The target is a DNA-binding MarR family transcriptional regulator from Actinomycetes. Its site spans one face of a helix, a nearby loop with its flanking helices, and a strand arginine.

Target sequence: MATTDDDAGIDYADLAEIVLTVAREIRLRETDLGDTISLTPSNTQVMRYIDTHPGATPSETAEATGLLRSNLSTAIRELEQIGFIEKRRDEHDGRGVRLHSTPTAVANLARVRERWAEDAARVLGKPTGVPQATKLLRRLGEGLADERRRSGARWKRNQM

The starting design, a 74-residue minibinder: DLRRRYRRFRRYFRRYFRRYLDDGGGDGNLSEEEFRDLFEVFKAVAEVFLPDVPLSEAELWDLFLEMIRDFLRQ

Computed backbone of the complex, before any changes:
Amino acid sequence: MATTDDDAGIDYADLAEIVLTVAREIRLRETDLGDTISLTPSNTQVMRYIDTHPGATPSETAEATGLLRSNLSTAIRELEQIGFIEKRRDEHDGRGVRLHSTPTAVANLARVRERWAEDAARVLGKPTGVPQATKLLRRLGEGLADERRRSGARWKRNQM
Amino acid sequence: DLRRRYRRFRRYFRRYFRRYLDDGGGDGNLSEEEFRDLFEVFKAVAEVFLPDVPLSEAELWDLFLEMIRDFLRQ
Repeated sequence: MATTDDDAGIDYADLAEIVLTVAREIRLRETDLGDTISLTPSNTQVMRYIDTHPGATPSETAEATGLLRSNLSTAIRELEQIGFIEKRRDEHDGRGVRLHSTPTAVANLARVRERWAEDAARVLGKPTGVPQATKLLRRLGEGLADERRRSGARWKRNQM
Repeated sequence: DLRRRYRRFRRYFRRYFRRYLDDGGGDGNLSEEEFRDLFEVFKAVAEVFLPDVPLSEAELWDLFLEMIRDFLRQ
């Protein structure tokens, strides 16, 4: 394969295109989830933070997600209405609330992840290389996010 | 089959449990409230993986304790 040998290097552009294609295919299948609930981007960000920070206050959540207070209030109301979070009273501040994920939210995420696994297994069977691919893609995603955070800080300084 | 679904259930709950301990800020000790919260999650996730297995709440509690003990030992 002369073309393969001549371009023996890694084609990162092709990799990126394939990742985007797979993500699109996964999202297209979410419309067939039945009783599983797909969240808006804002609600997903809020849920991710609360999942990893049980008992977070609304102020902490706004700061961490970057959402405006009004957008956060809307997300909290919507997530509470579908039973994904609950408010608990802050023991040190009788008027304050702390946000917790519910078992319903955790079960919903489990159903989503199980569906992803079933779809992949149906297409791929039992391939080799899945742990290695997962590790590589995790490295890529984390590295890009780190660069974005550093570039954001540099951008702020340059605007001064 | 049932064995495969049980392995997936156990793997998912272990992942959740590890995150709960790491991000909850505790020193590895669980309060009664935290333990109760974990059991409610355990039951909800069990319905996802084992929907047709007739387990009583008492049987689920025994399984939960066995899993937690096993996870902490490892």

All structures here, and every rise or fall in binding, are computed predictions that no measurement has confirmed.

Q: In the starting design, binder Arg15 lies near the like charge of target Arg113, Ala44 rests on target Pro103, and Phe49 leans on target Glu114. What do R15K, A44G and F49Y do together?

A: Computed binding goes down, and the starting design remains the working design. The variant cannot be placed reliably on the target, so contacts cannot tell us which replacement is responsible.

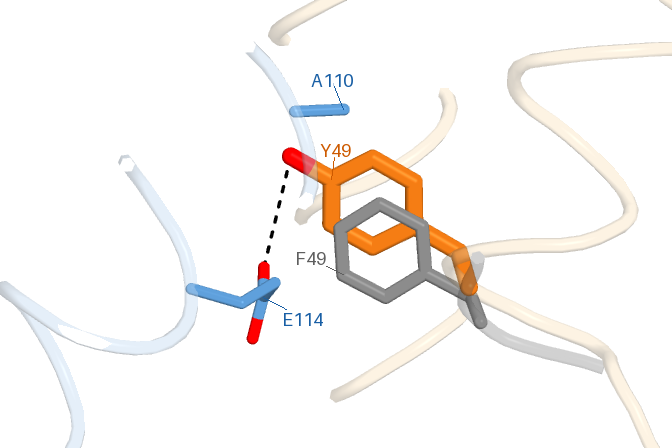
F49Y beside target Ala110 and Glu114, with the old side chain gray, the new one orange and target residues blue. Dashes in these pictures mark polar contacts in a single prediction; the description keeps to bonds found in a majority of the models.

Q: Asp23, in the binder's first helix, touches target Thr52. How does D23Y fare?

A: The variant is predicted to bind better and becomes the working design. Tyr23 lies against target His53, suggesting that a longer side chain reaches this loop more easily than aspartate does.

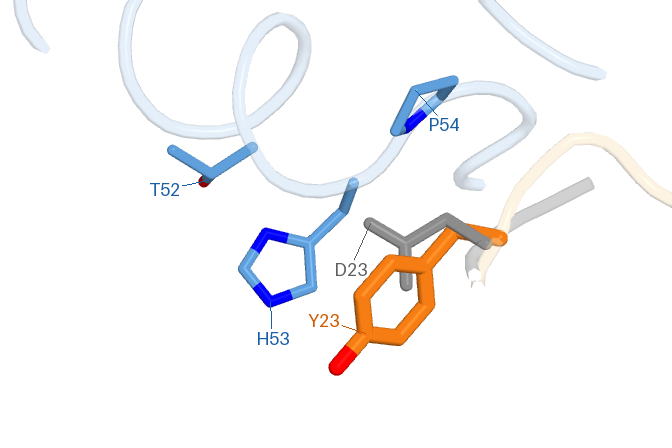
D23Y near target Thr52, His53 and Pro54, with the old binder laid onto the new pose.

Q: Binder Tyr12 touches target Val106, Ala110 and Arg113, hydrogen bonding to the backbone of the first two. Arg19 meets target Thr52 and Pro54, while Leu2 has no lasting contact. What follows from L2V, Y12F and R19Y?

A: The modelled interaction gets much stronger, and all three are carried forward. Phe12 sits among target Val106, Leu109, Ala110 and Arg113, Tyr19 touches target Thr52, and Val2 stays out of contact. Binder Val45 now also meets target Val106. A ring without a hydroxyl may settle better into this largely nonpolar patch, though no single replacement can take the credit.

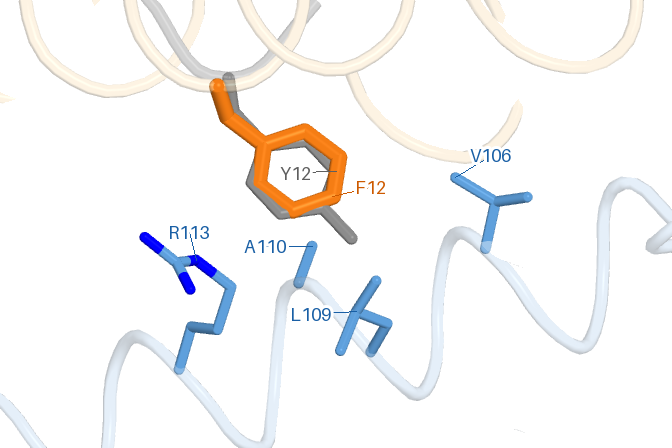
Y12F among target Val106, Leu109, Ala110 and Arg113.

Q: Phe49, in the binder's second helix, now covers target Ala110 and Glu114. What does F49L do?

A: It is predicted to bind worse, so Phe49 stays. Leucine touches the same residues, and binder Glu33 comes near the like charge of target Glu91. Perhaps a flat ring covers this surface better than a branched chain.

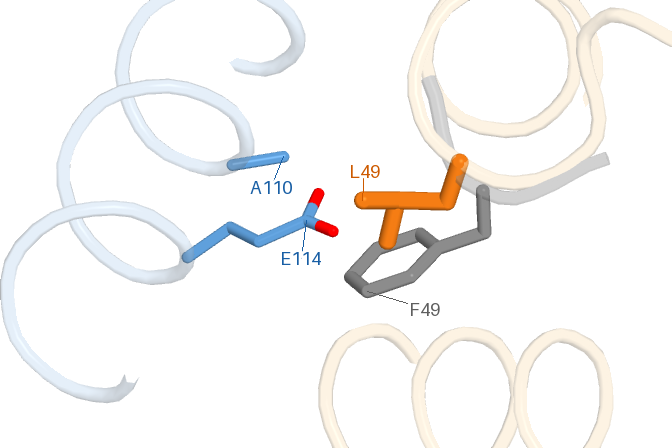
F49L beside target Ala110 and Glu114.

Q: In the working design, Tyr23 rests on target His53 and Pro54 and hydrogen bonds to target Glu60. What happens with Y23E?

A: Computed binding is about the same, and Tyr23 is retained. Glutamate keeps both loop contacts without the hydrogen bond, so neither that bond nor the ring appears essential.

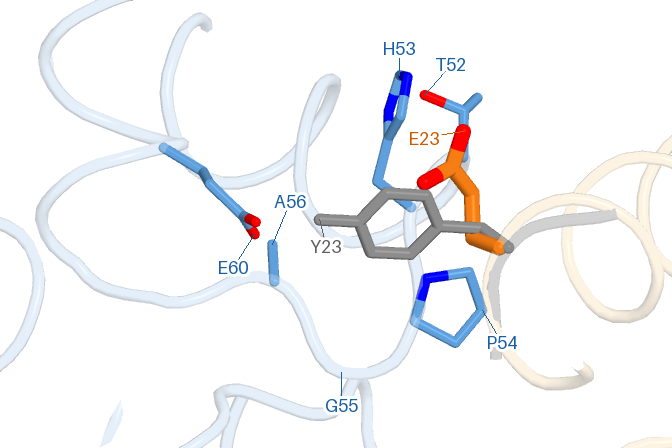
Y23E with target His53, Pro54 and Glu60.

Q: Binder Phe12 occupies the patch around target Leu109, Arg15 lies near target Arg113 and Arg138, and Phe49 covers target Ala110 and Glu114. How does a trial of F12Y, R15H and F49P turn out?

A: The variant is far less likely to bind, by the model, and is dropped. No dependable bound arrangement emerges. Proline may disturb the second helix, and Tyr12 reverses part of an earlier gain, but their effects cannot be separated from that of His15.

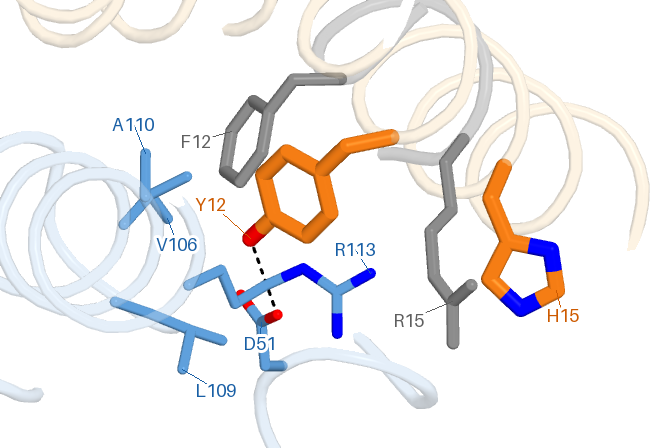
F12Y and R15H with target Val106, Leu109, Ala110 and Arg113.

Q: Along the binder's first helix, Arg15 touches target Arg113, Tyr16 target Val106, and Tyr20 target Pro54. What comes of R15W, Y16R and Y20I?

A: The modelled interaction gets weaker, and the working design stands. Trp15 meets target Leu109 and Arg113, Arg16 keeps target Val106 and hydrogen bonds to the backbone of target Asp51, and Ile20 keeps target Pro54. These contacts look reasonable and do not explain the loss.

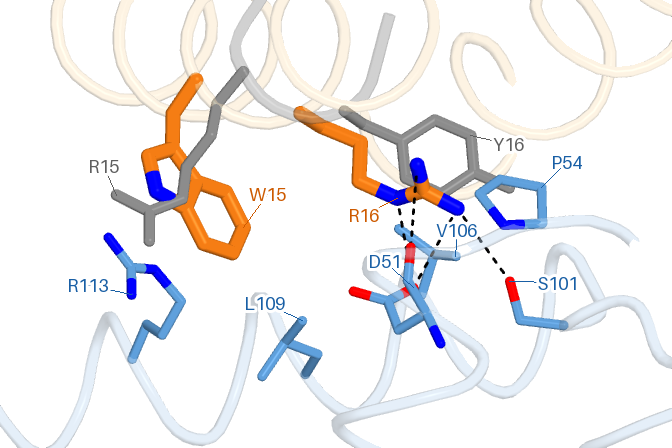
Y16R and R15W with target Asp51, Val106, Leu109 and Arg113.

Q: Binder Tyr23 touches target His53 and Pro54 and bonds to target Glu60. What happens when Y23F removes its hydroxyl?

A: Predicted binding hardly moves, and tyrosine stays. Phe23 keeps only target His53, again suggesting that the hydrogen bond adds little.

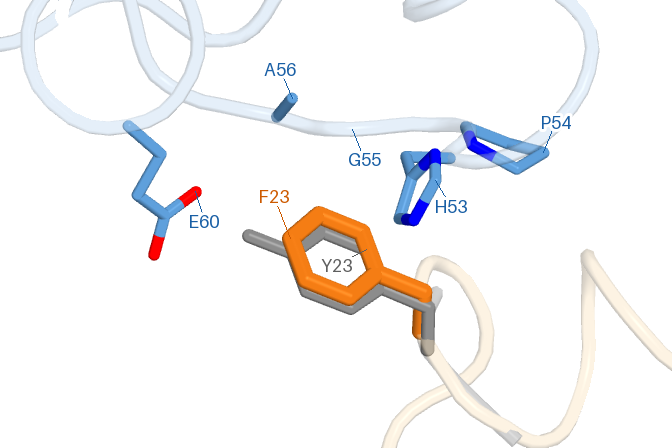
Y23F beside target His53, Pro54 and Glu60.

Q: Binder Phe12 contacts target Val106, Leu109, Ala110 and Arg113. What is the effect of F12A?

A: Computed binding goes down, so Phe12 is kept. Ala12 has no stable contact, binder Val45 loses target Val106, and binder Val48 loses target Ala110. The ring probably both fills its own patch and helps seat the second helix.

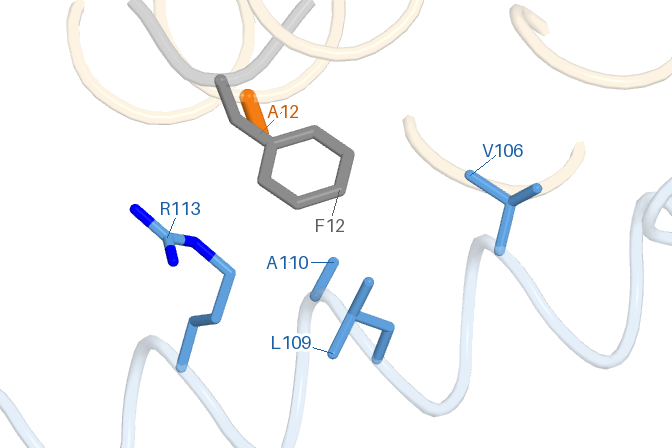
F12A among target Val106, Leu109, Ala110 and Arg113.

Q: Binder Val45 touches target Val106, and Val48 touches target Ala107, Ala110 and Arg111, beside the patch under Phe12. How do F12A, V45L and V48T fare together?

A: This variant is predicted to bind much worse and is set aside. Ala12 only grazes target Ala110, Leu45 keeps target Val106, and Thr48 retains just target Arg111. Polar threonine may suit the target's alanines poorly, compounding the missing ring, although Leu45 could also contribute.

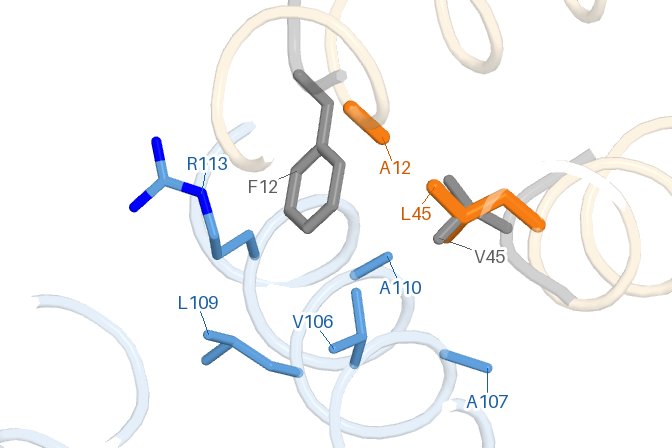
F12A and V45L with target Val106, Ala107, Leu109 and Ala110.

Q: Binder Phe12 lies on the target helix around Ala110, Tyr23 contacts target His53, Pro54 and Glu60, and Gly24 brushes target Pro54. What do F12I, Y23L and G24M do?

A: By the model, binding becomes far less likely, and none is kept. With no trustworthy complex to inspect, poorer filling at position 12 and crowding by Met24 are only possibilities.

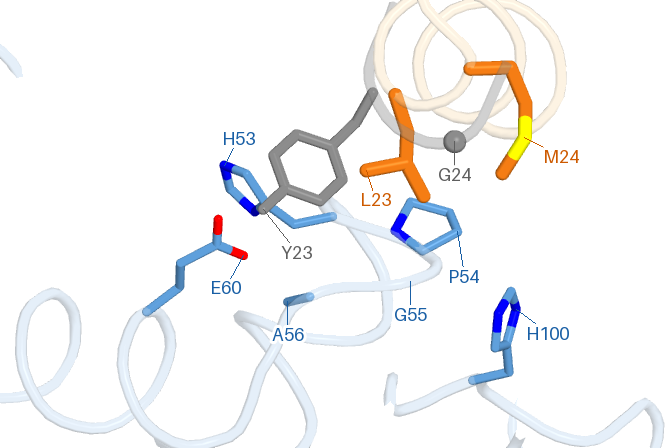
Y23L and G24M near target His53, Pro54 and Glu60, with the variant laid onto the earlier design's pose.

Q: Binder Val48 sits against target Ala107, Ala110 and Arg111. What does V48F bring?

A: The modelled interaction is about as strong as before, and Val48 remains. Phe48 touches target Ala110, Arg111 and Glu114, apparently trading one contact for another with no net benefit.

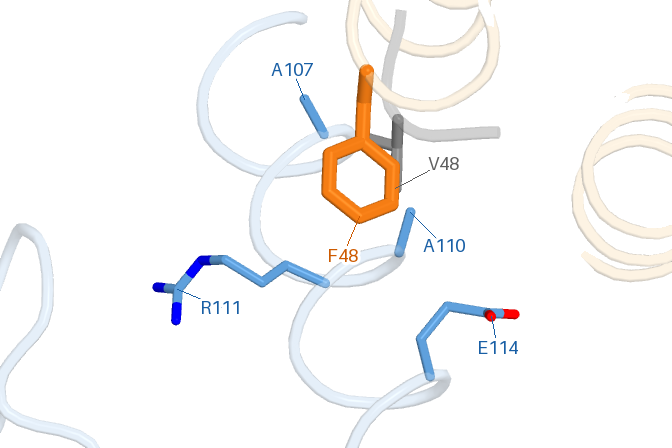
V48F with target Ala107, Ala110, Arg111 and Glu114.

Q: Binder Phe12 covers the patch around target Leu109, Tyr19 touches target Thr52, and Val41 meets target Pro103 and Val106. What results from F12V, Y19L and V41K?

A: The variant is predicted to bind worse, leaving the working design unchanged. Lys41 hydrogen bonds to target Ser101 but leaves Pro103, and Leu19 touches target Thr52 and Pro54. Val12 loses steady contact, and binder Val45 again slips off target Val106. The new polar contacts seem unable to repay the lost packing.

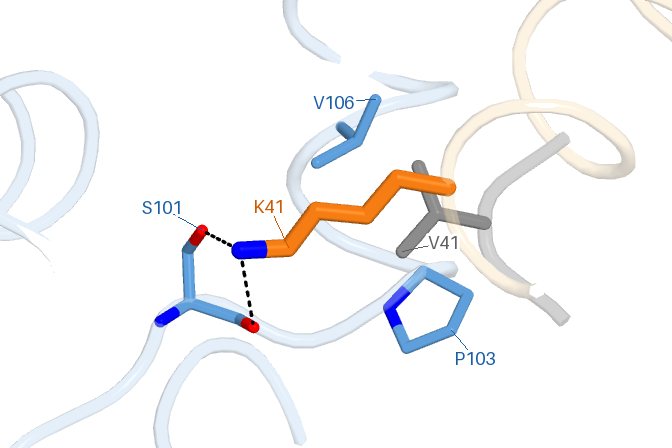
V41K beside target Ser101, Pro103 and Val106.

Q: Binder Tyr23 meets target His53, Pro54 and Glu60, Val41 touches target Pro103 and Val106, and Ala44 also touches that proline. How does a trial of Y23Q, V41T and A44P go?

A: Computed binding stays roughly level, and the replacements are not adopted. Gln23 holds target Pro54, while Thr41 and Pro44 keep their predecessors' contacts. Compact side chains seem to be tolerated around target Pro103.

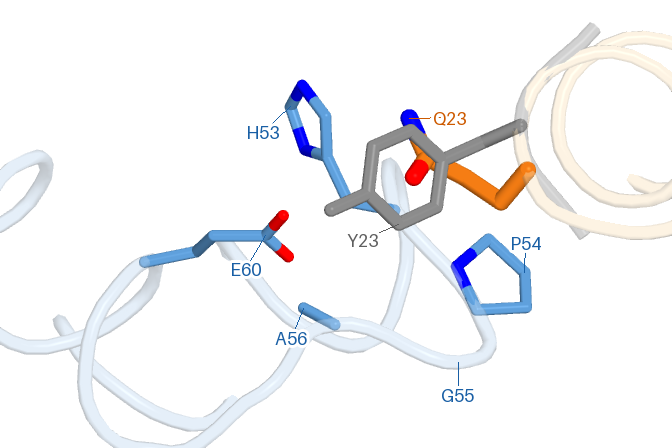
Y23Q near target His53, Pro54 and Glu60.

Q: Binder Arg4 and Asp22 have no regular partner on the target, while Phe49 covers target Ala110 and Glu114. What follows from R4Y, D22A and F49Y?

A: Computed binding goes up, and all three enter the working design. Tyr49 keeps the ring's contacts and adds a hydrogen bond to target Glu114, which binder Arg8 now also leans against. Tyr4 and Ala22 remain out of contact. The new bond is a plausible cause, but it is not isolated, and F49Y was also part of the unsuccessful first trial.

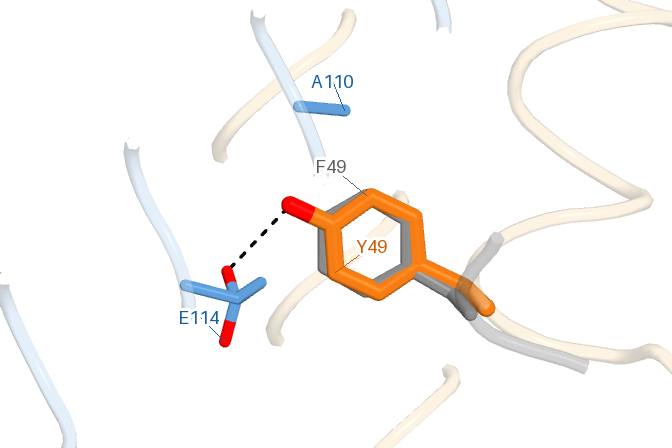
F49Y with target Ala110 and Glu114.

Q: Binder Phe12 spans the patch from target Val106 to Arg113, Tyr16 touches target Val106, and Glu40 skims target Pro103. What do F12L, Y16W and E40I do?

A: The modelled interaction gets much weaker, and the variant is discarded. It has no reliable placement, so contacts offer no explanation, though the result fits the earlier losses whenever Phe12 is replaced.

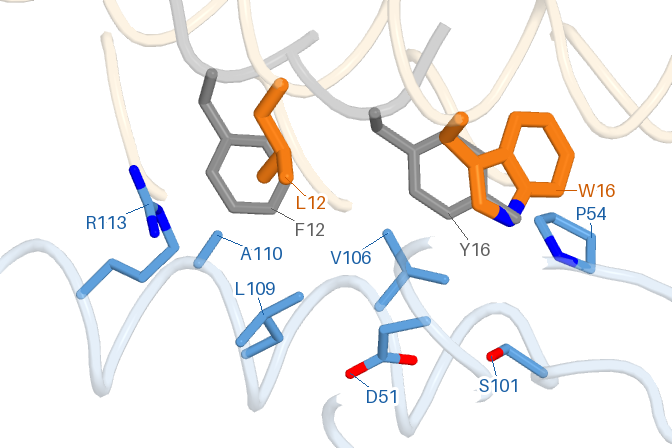
F12L and Y16W with target Val106, Leu109, Ala110 and Arg113.

Q: Binder Tyr23 now lies along target His53 through Ala56 and bonds to target Glu60. Ala44 touches target Pro103, and Val48 meets target Ala107, Ala110 and Arg111. How do Y23F, A44G and V48I fare?

A: Computed binding goes down sharply, and the working design holds. Phe23 keeps only target His53, Gly44 leaves target Pro103 and just grazes Ala107, and Ile48 loses target Ala110. Since Y23F alone is neutral in an earlier design, suspicion falls on the other two. Glycine removes a methyl group and may loosen the helix, and both trials containing A44G fare poorly.

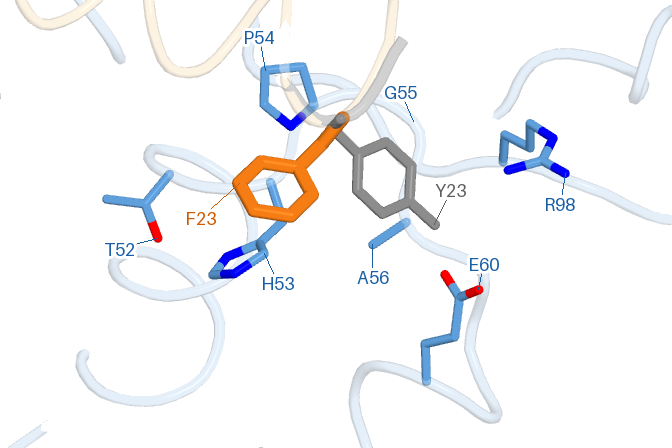
Y23F beside target His53, Pro54, Gly55, Ala56 and Glu60.

The best design overall carries L2V, R4Y, Y12F, R19Y, D22A, D23Y and F49Y. It is predicted to bind far better than the start, with a confidently modelled interface.

Final sequence: DVRYRYRRFRRFFRRYFRYYLAYGGGDGNLSEEEFRDLFEVFKAVAEVYLPDVPLSEAELWDLFLEMIRDFLRQ

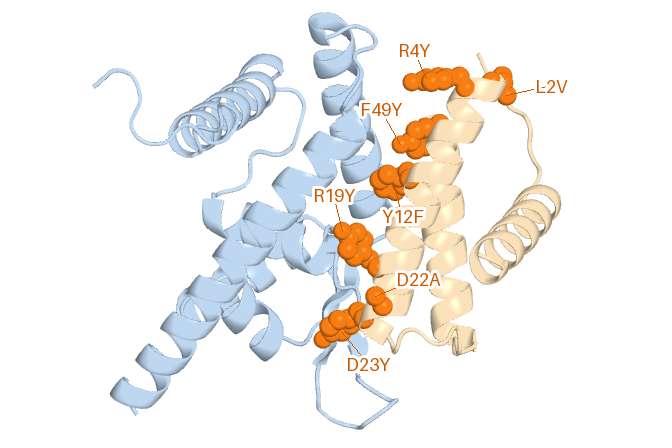
The whole final complex, with the target pale blue, the binder pale orange and side chains that differ from the start as orange spheres.

The predictions favor a binder that lays nonpolar side chains along the target helix from Pro103 to Glu114. The clearest preferences are phenylalanine at binder position 12, against target Val106, Leu109, Ala110 and Arg113, and an aromatic ring at 49, where tyrosine can also bond to target Glu114. Binder Val41, Ala44, Val45 and Val48 complete this surface, with room for threonine at 41, proline at 44 or phenylalanine at 48.

Around the target's His53 loop, the best design uses Tyr19, Tyr20 and Tyr23, and position 23 appears to need reach more than a particular hydrogen bond. Salt bridges from binder Arg8 to target Glu114 and from binder Asp37 to target Arg88 flank the interface, though no trial tests them. The predictions argue against shrinking position 12 or putting leucine at 49. Less certainly, since these appear only in combinations, they also disfavor glycine at 44, threonine at 48 and proline at 49.